Mutations in a minibinder against Sm D2

The target was small nuclear ribonucleoprotein Sm D2 from Tubulinosematidae.

Target sequence: MFLEEYKDKLSYKEIRAYTKKILTEGPFKILHKAKRDQIKILINLKNNHKIYANILAYDKHFNLILINAIEIYKRKNKGKETTHKKLGNIFLRGDNVVLIVLIN

Starting binder sequence: SNINLIEELKRQTREYARKVRYLIKQAIAALKRMRKKLKRMIARGDSKEDIQKQRDDIIDLEKIHAQLIQALIDAENTLKRLNN

The predicted pose of the binder on its target:
Amino acid sequence: MFLEEYKDKLSYKEIRAYTKKILTEGPFKILHKAKRDQIKILINLKNNHKIYANILAYDKHFNLILINAIEIYKRKNKGKETTHKKLGNIFLRGDNVVLIVLIN
Amino acid sequence: SNINLIEELKRQTREYARKVRYLIKQAIAALKRMRKKLKRMIARGDSKEDIQKQRDDIIDLEKIHAQLIQALIDAENTLKRLNN
């Protein structure tokens, strides 16, 4: 919040309005931008797979609904060739995510 | 260009948590003032409608306070996940 929002004393109506605003927005403004502007993201998962996708929705627990999703991984038995698998629309739990990169 | 979101998400979550903590503090203080005002309204014989409105507002702010506490817990858990 900016300096004005750190007033010494807020009224009930002000607290209600600010709470609605902050809880509706949530903590993840950069994910909001990626969703709004349909910026492609590359997600590294704990299993060393990657997902290339757009964000349709996200929540406060960093869970994602992804669209146009493509899974990217390497097959151990066939050398180090990269495999691309179309996933379409998927739900991804936040606790599987290691890293997210915006692809401009 | 590529942007690493994990560090930005940590920063945004810390900012969110700071705002939530501020609102929790304000809600506690406002509840104290509103409860004192309710006692004065009863003592001076304010209308039943006005007294009931004040009671309803106190209940609503108590619910808001509980929502803020849960949001803070959620934000702290999110920071733990992002630090791992």

All structures and outcomes here were computed from models of the interface rather than measured.

The first variant, L5G/D60Q, left predicted affinity about unchanged. In binder helix 1, glycine gave up the leucine's packing against target I30 and I100 and only grazed V98 and L99. In helix 2, Q60 still lay against target Y12 but lost the hydrogen bond to it. New backbone hydrogen bonds from binder N2 and N4 to target L102 and I100 may have compensated. The starting design remained the incumbent.

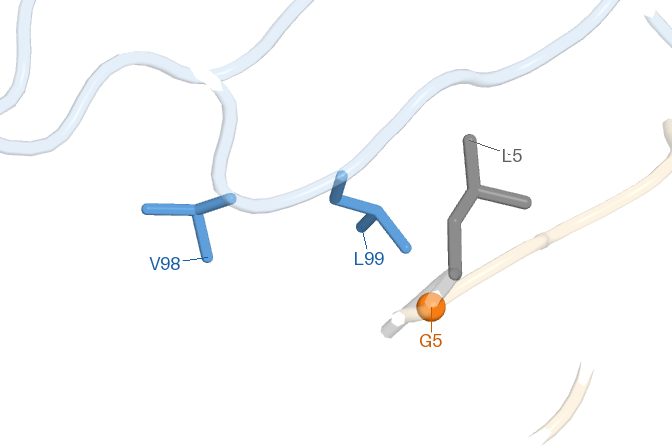
L5G near target V98 and L99, with the old binder overlaid on the new pose, the old side chain gray, the new residue orange and target residues blue. Only one of the repeated predictions is pictured each time, with dashes for its possible hydrogen bonds; a bond that most other predictions lack is treated as absent in the text.

D60G was predicted to be harmless but was not kept. Glycine lost the hydrogen bond and nearly all contact with target Y12, which suggested that the aspartate contributed little.

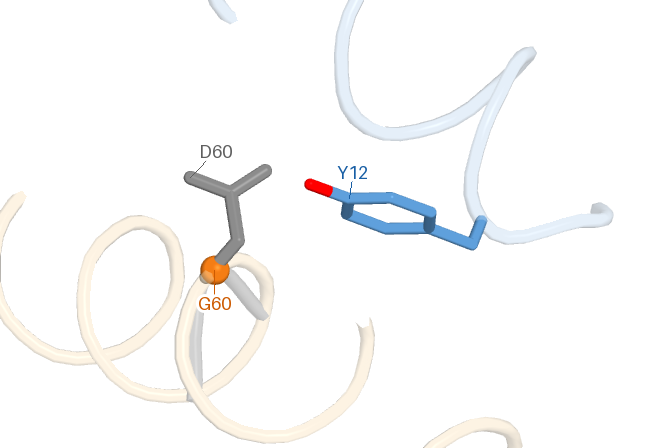
D60G beside target Y12, with the old binder overlaid on the new pose.

L5I gave neither a predicted gain nor a loss, and the incumbent stood. Isoleucine preserved the hydrophobic contacts with target I30 and I100, reached L102 and formed a backbone hydrogen bond with I100, without evident benefit.

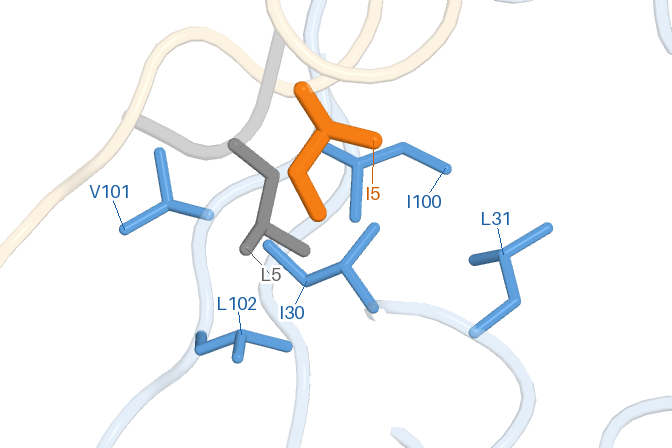
L5I among target I30, L31, I100, V101 and L102.

Q26F was an equivalent predicted binder and was set aside. The ring, in helix 1, covered target K9, L10 and I15 as glutamine had, but could not hydrogen bond to the backbone of D8 and L10. Binder Y22 also lost its contacts with target K7 and L10. The larger nonpolar surface may have offset these losses.

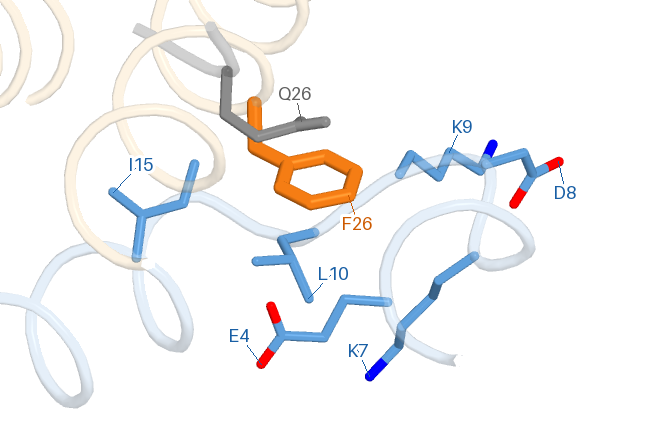
Q26F with target D8, K9, L10 and I15.

R18K made no appreciable difference to predicted affinity and was dropped. This helix 1 arginine had no consistent partner on the target, and lysine only brushed target Y6, as befitted a peripheral position.

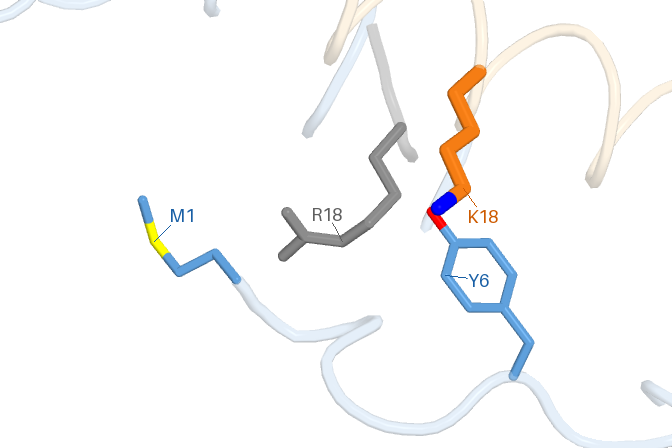
R18K near target M1 and Y6.

S1H/Y16F was expected to bind about as well as the incumbent, which stayed. At the binder's N terminus, histidine lost the serine's faint contact with target L102. In helix 1, F16 kept the tyrosine's packing against target I22, G26 and P27 and added L23, so either ring seemed to suit this nonpolar patch.

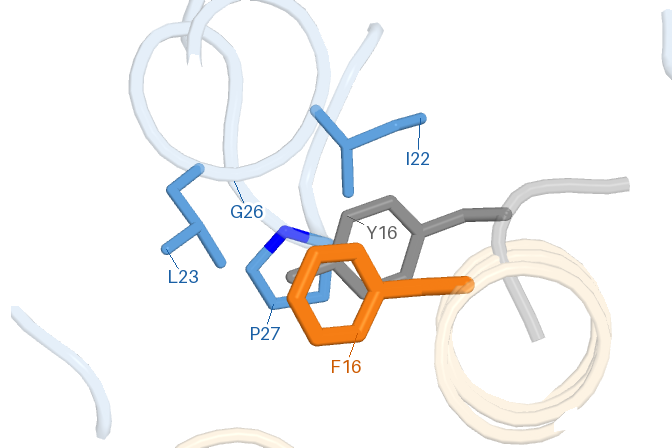
Y16F against target I22, L23, G26 and P27.

With M34S/T78Q, predicted affinity held level, and neither mutation was kept. The short serine in helix 1 no longer reached target Y12. In helix 2, glutamine reproduced the threonine's contact with target F28 and its hydrogen bond to the K60 backbone, leaving that site's chemistry much the same.

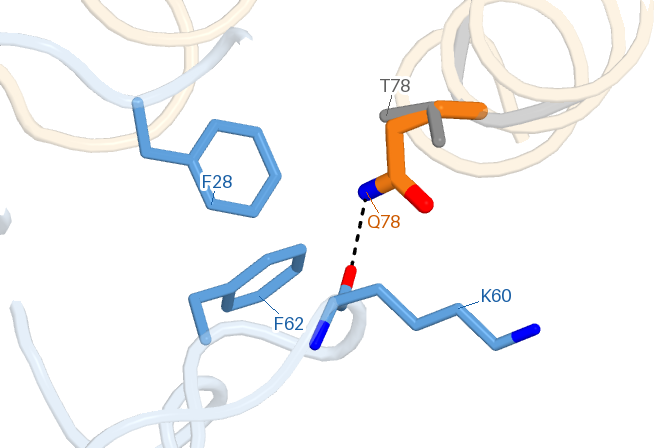
T78Q near target F28, K60 and F62, with the old binder overlaid on the new pose.

Y16F/Q54W was predicted to be neutral and was not adopted. Binder F16 again added target L23 to its partners. Position 54 in helix 2 made no lasting target contact as glutamine or tryptophan, so the added bulk apparently went unused.

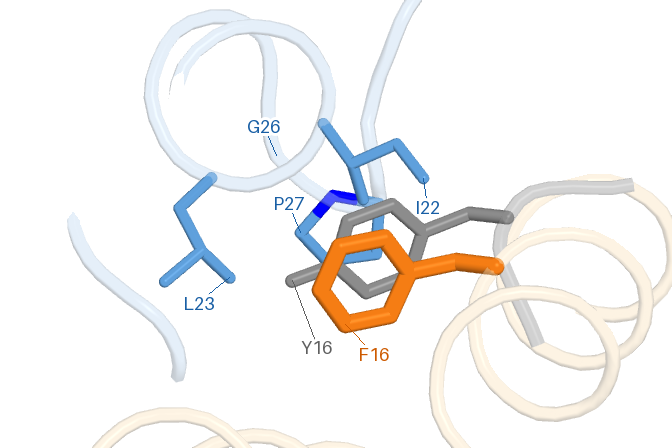
Y16F with target I22, L23, G26 and P27.

Y16F alone also left predicted affinity where it was. The ring met target I22, L23, G26 and P27, and this variant indicated that the hydroxyl was dispensable. The incumbent retained its tyrosine.

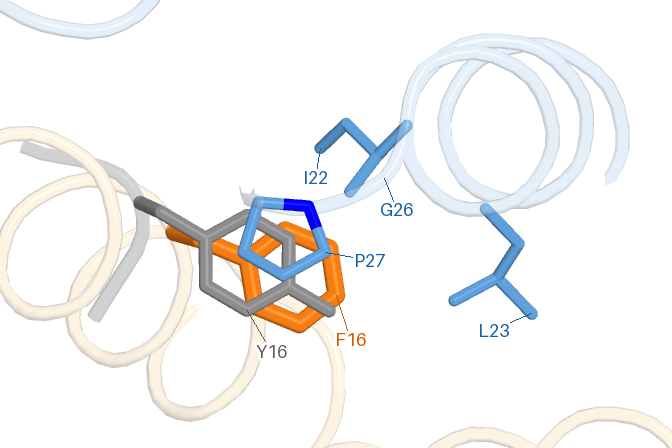
Y16F beside target I22, L23, G26 and P27.

L68D, in helix 2, was predicted to be harmless but did not displace the incumbent. Aspartate stayed against target T19 and added a hydrogen bond to it, while binder S1, L5 and I6 picked up contacts elsewhere. The polar bond may have balanced the loss of the leucine's hydrophobic surface.

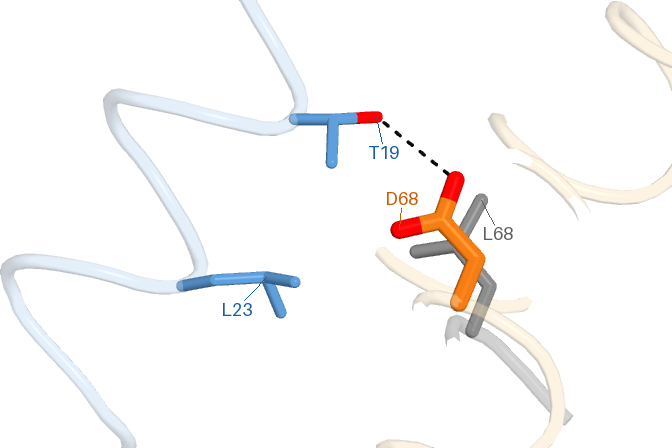
L68D near target T19 and L23.

A30I brought no predicted gain or loss and was left behind. Where the helix 1 alanine had only skimmed target L10 and I15, isoleucine rested against both and against Y12. Binder D60 gained a salt bridge to target R16, but binder Q26 lost contact with target I15, so the change may have been an even trade.

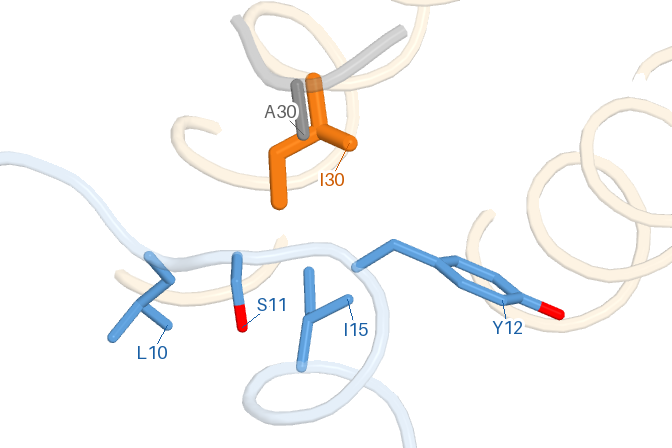
A30I among target L10, S11, Y12 and I15.

T78V produced a predicted gain and became the incumbent. Valine gave up the hydrogen bond to the target K60 backbone, kept the contact with F28 and added H61. Replacing a hydroxyl with a methyl group probably suited these aromatic neighbors, whereas the polar glutamine tried with M34S had merely preserved the old contacts. Other shifts may have contributed: binder R81 traded packing against target H61 for a hydrogen bond to N63, and binder N4 and L23 reached target L99 and I22, respectively.

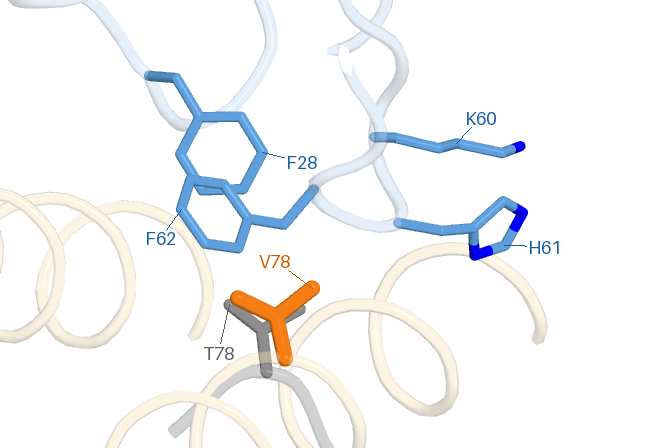
T78V with target F28, K60, H61 and F62.

N4Q/R33A was a poorer predicted binder and was rejected. In the binder's N-terminal loop, Q4 touched target L99 as asparagine had. In helix 1, alanine lost the arginine's packing against target K9 and its hydrogen bond to the L10 backbone. Those contacts may have mattered more than relieving the charge repulsion with K9, but binder E8, L23 and D74 also lost contacts, and neither mutation was tested alone.

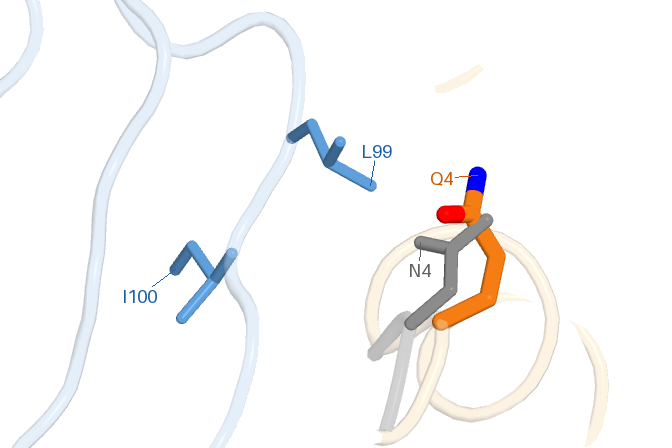
N4Q beside target L99 and I100.

Predicted affinity increased with Q12E/L68D, and both mutations joined T78V in the incumbent. In helix 1, E12 kept the glutamine's packing and hydrogen bonds to the backbone of target K29 and I30, where a carboxylate could be a stronger acceptor. Binder D68 again hydrogen bonded to target T19. L68D had been neutral in the starting design, but the background had changed and Q12E was not isolated, so the gain belonged to the pair.

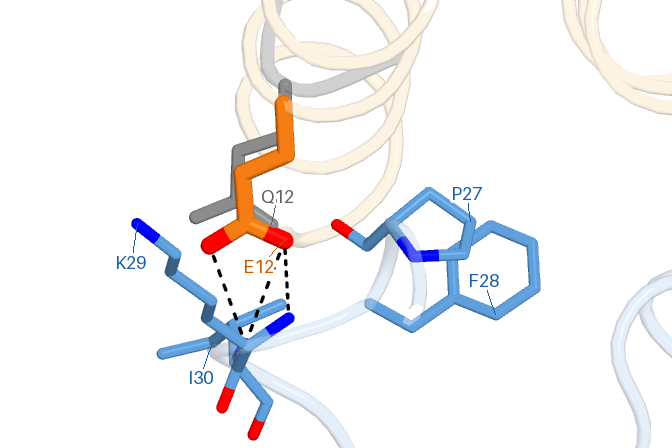
Q12E against target P27, F28, K29 and I30.

E12D/Y22F caused a large predicted loss and was discarded. The shorter aspartate still bonded to the backbone of target K29 and I30 but no longer packed against I30. F22, also in helix 1, kept target L10 and added E5. Reduced reach at binder position 12 was a plausible cause, although these modest changes did not explain the size of the loss or rule out Y22F.

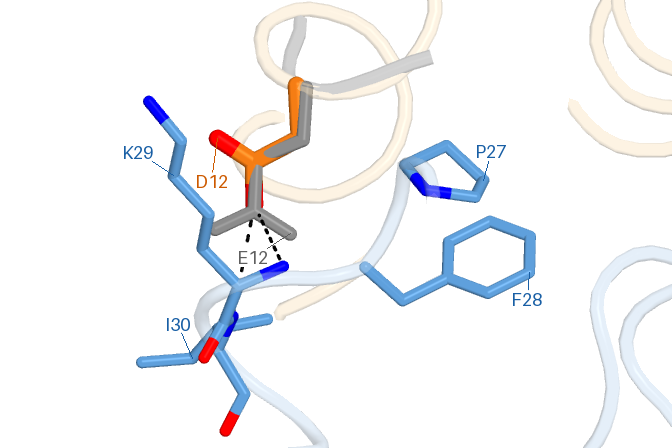
E12D near target P27, F28, K29 and I30.

L5I, tried on this incumbent, was expected to be a stronger binder and was carried forward. Leucine and isoleucine both contacted target I30, I100 and L102 and made the backbone hydrogen bond with I100, while binder E12 newly touched target F28. The contacts at position 5 did not explain the gain. Since the same mutation had been neutral earlier, the branched side chain's fit may have depended on the intervening mutations.

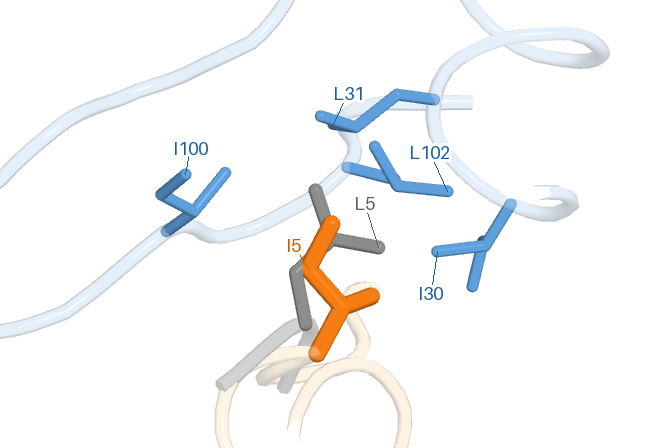
L5I among target I30, L31, I100 and L102.

R81L, near the end of helix 2, was predicted to be neutral and was not kept. Arginine had hydrogen bonded to target N63 and the H61 backbone and formed a salt bridge with D95, but sat near the positive R93. Leucine instead lay against target F62, G94 and D95. Nonpolar contact and reduced repulsion perhaps made up for the lost bonds.

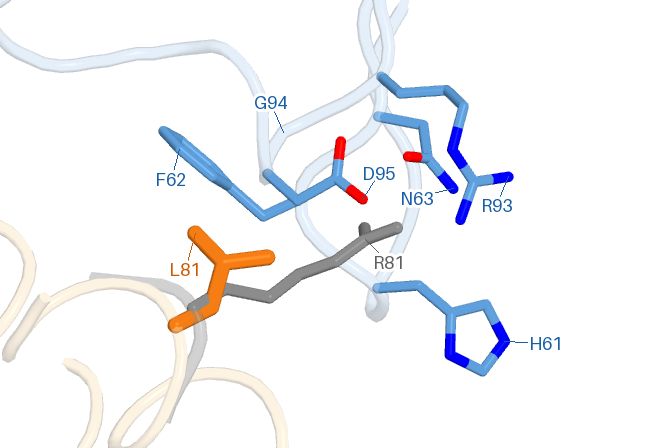
R81L with target H61, F62, N63, R93, G94 and D95.

Q26M was a comparable predicted binder, so the incumbent stayed. Methionine exchanged the hydrogen bonds to the backbone of target D8 and L10 for broader packing across D8, K9, L10 and I15. As with phenylalanine, packing seemed able to replace polar bonds here.

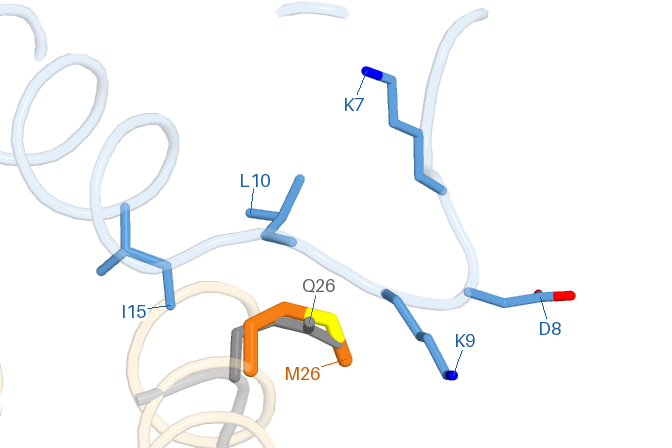
Q26M beside target K7, D8, K9, L10 and I15.

Y16G/R33E was predicted to be severely harmful and was rejected. The complex could not be modelled reliably, so the new contacts were unknown. Glycine removed the ring that had covered target I22, G26 and P27 and may have destabilized helix 1. Glutamate, though opposite in charge to target K9, could not donate the arginine's hydrogen bond to the target L10 backbone. Either mutation or both could have been responsible.

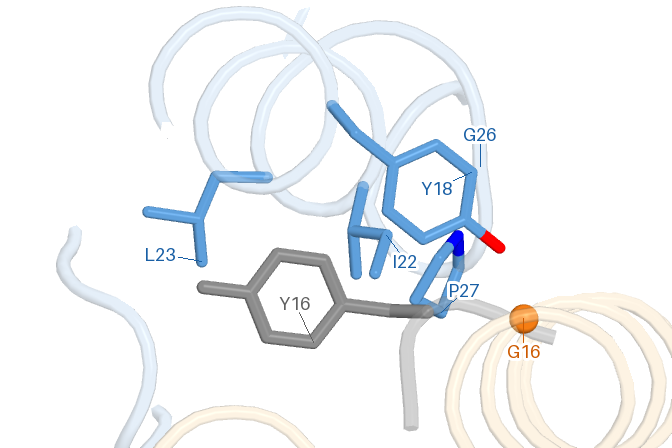
Y16G with target Y18, I22, L23, G26 and P27.

The best design overall carried L5I/Q12E/L68D/T78V and was a far better predicted binder than the start.

Final binder sequence: SNINIIEELKRETREYARKVRYLIKQAIAALKRMRKKLKRMIARGDSKEDIQKQRDDIIDLEKIHAQDIQALIDAENVLKRLNN

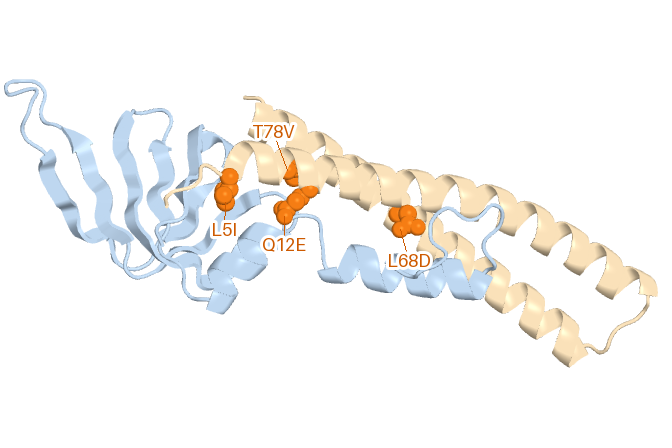
The whole final complex, with the target pale blue, the binder pale orange and side chains that differ from the start as orange spheres.

The predictions favored a binder with hydrophobic side chains over the target's nonpolar surface. Binder I5 met target I30, I100 and L102, binder L9 and V78 shared target F28 and F62, and an aromatic ring at binder position 16, tyrosine or phenylalanine, covered target I22, G26 and P27. They also favored hydrogen bonds to the target's backbone, made by the main chain of binder I3 and I5 to target L102 and I100, by a glutamate at binder position 12 to target K29 and I30, and by an arginine at binder position 33 to target L10. That glutamate was favored together with binder D68, which bonded to target T19.

Binder positions 18, 26, 30, 34, 60 and 81 tolerated the substitutions tried, and extra contacts alone did not ensure a predicted gain. The changes to avoid, each seen only as a pair, were shortening binder E12 while removing the Y22 hydroxyl, and replacing binder R33 alongside either N4Q or loss of the ring at position 16.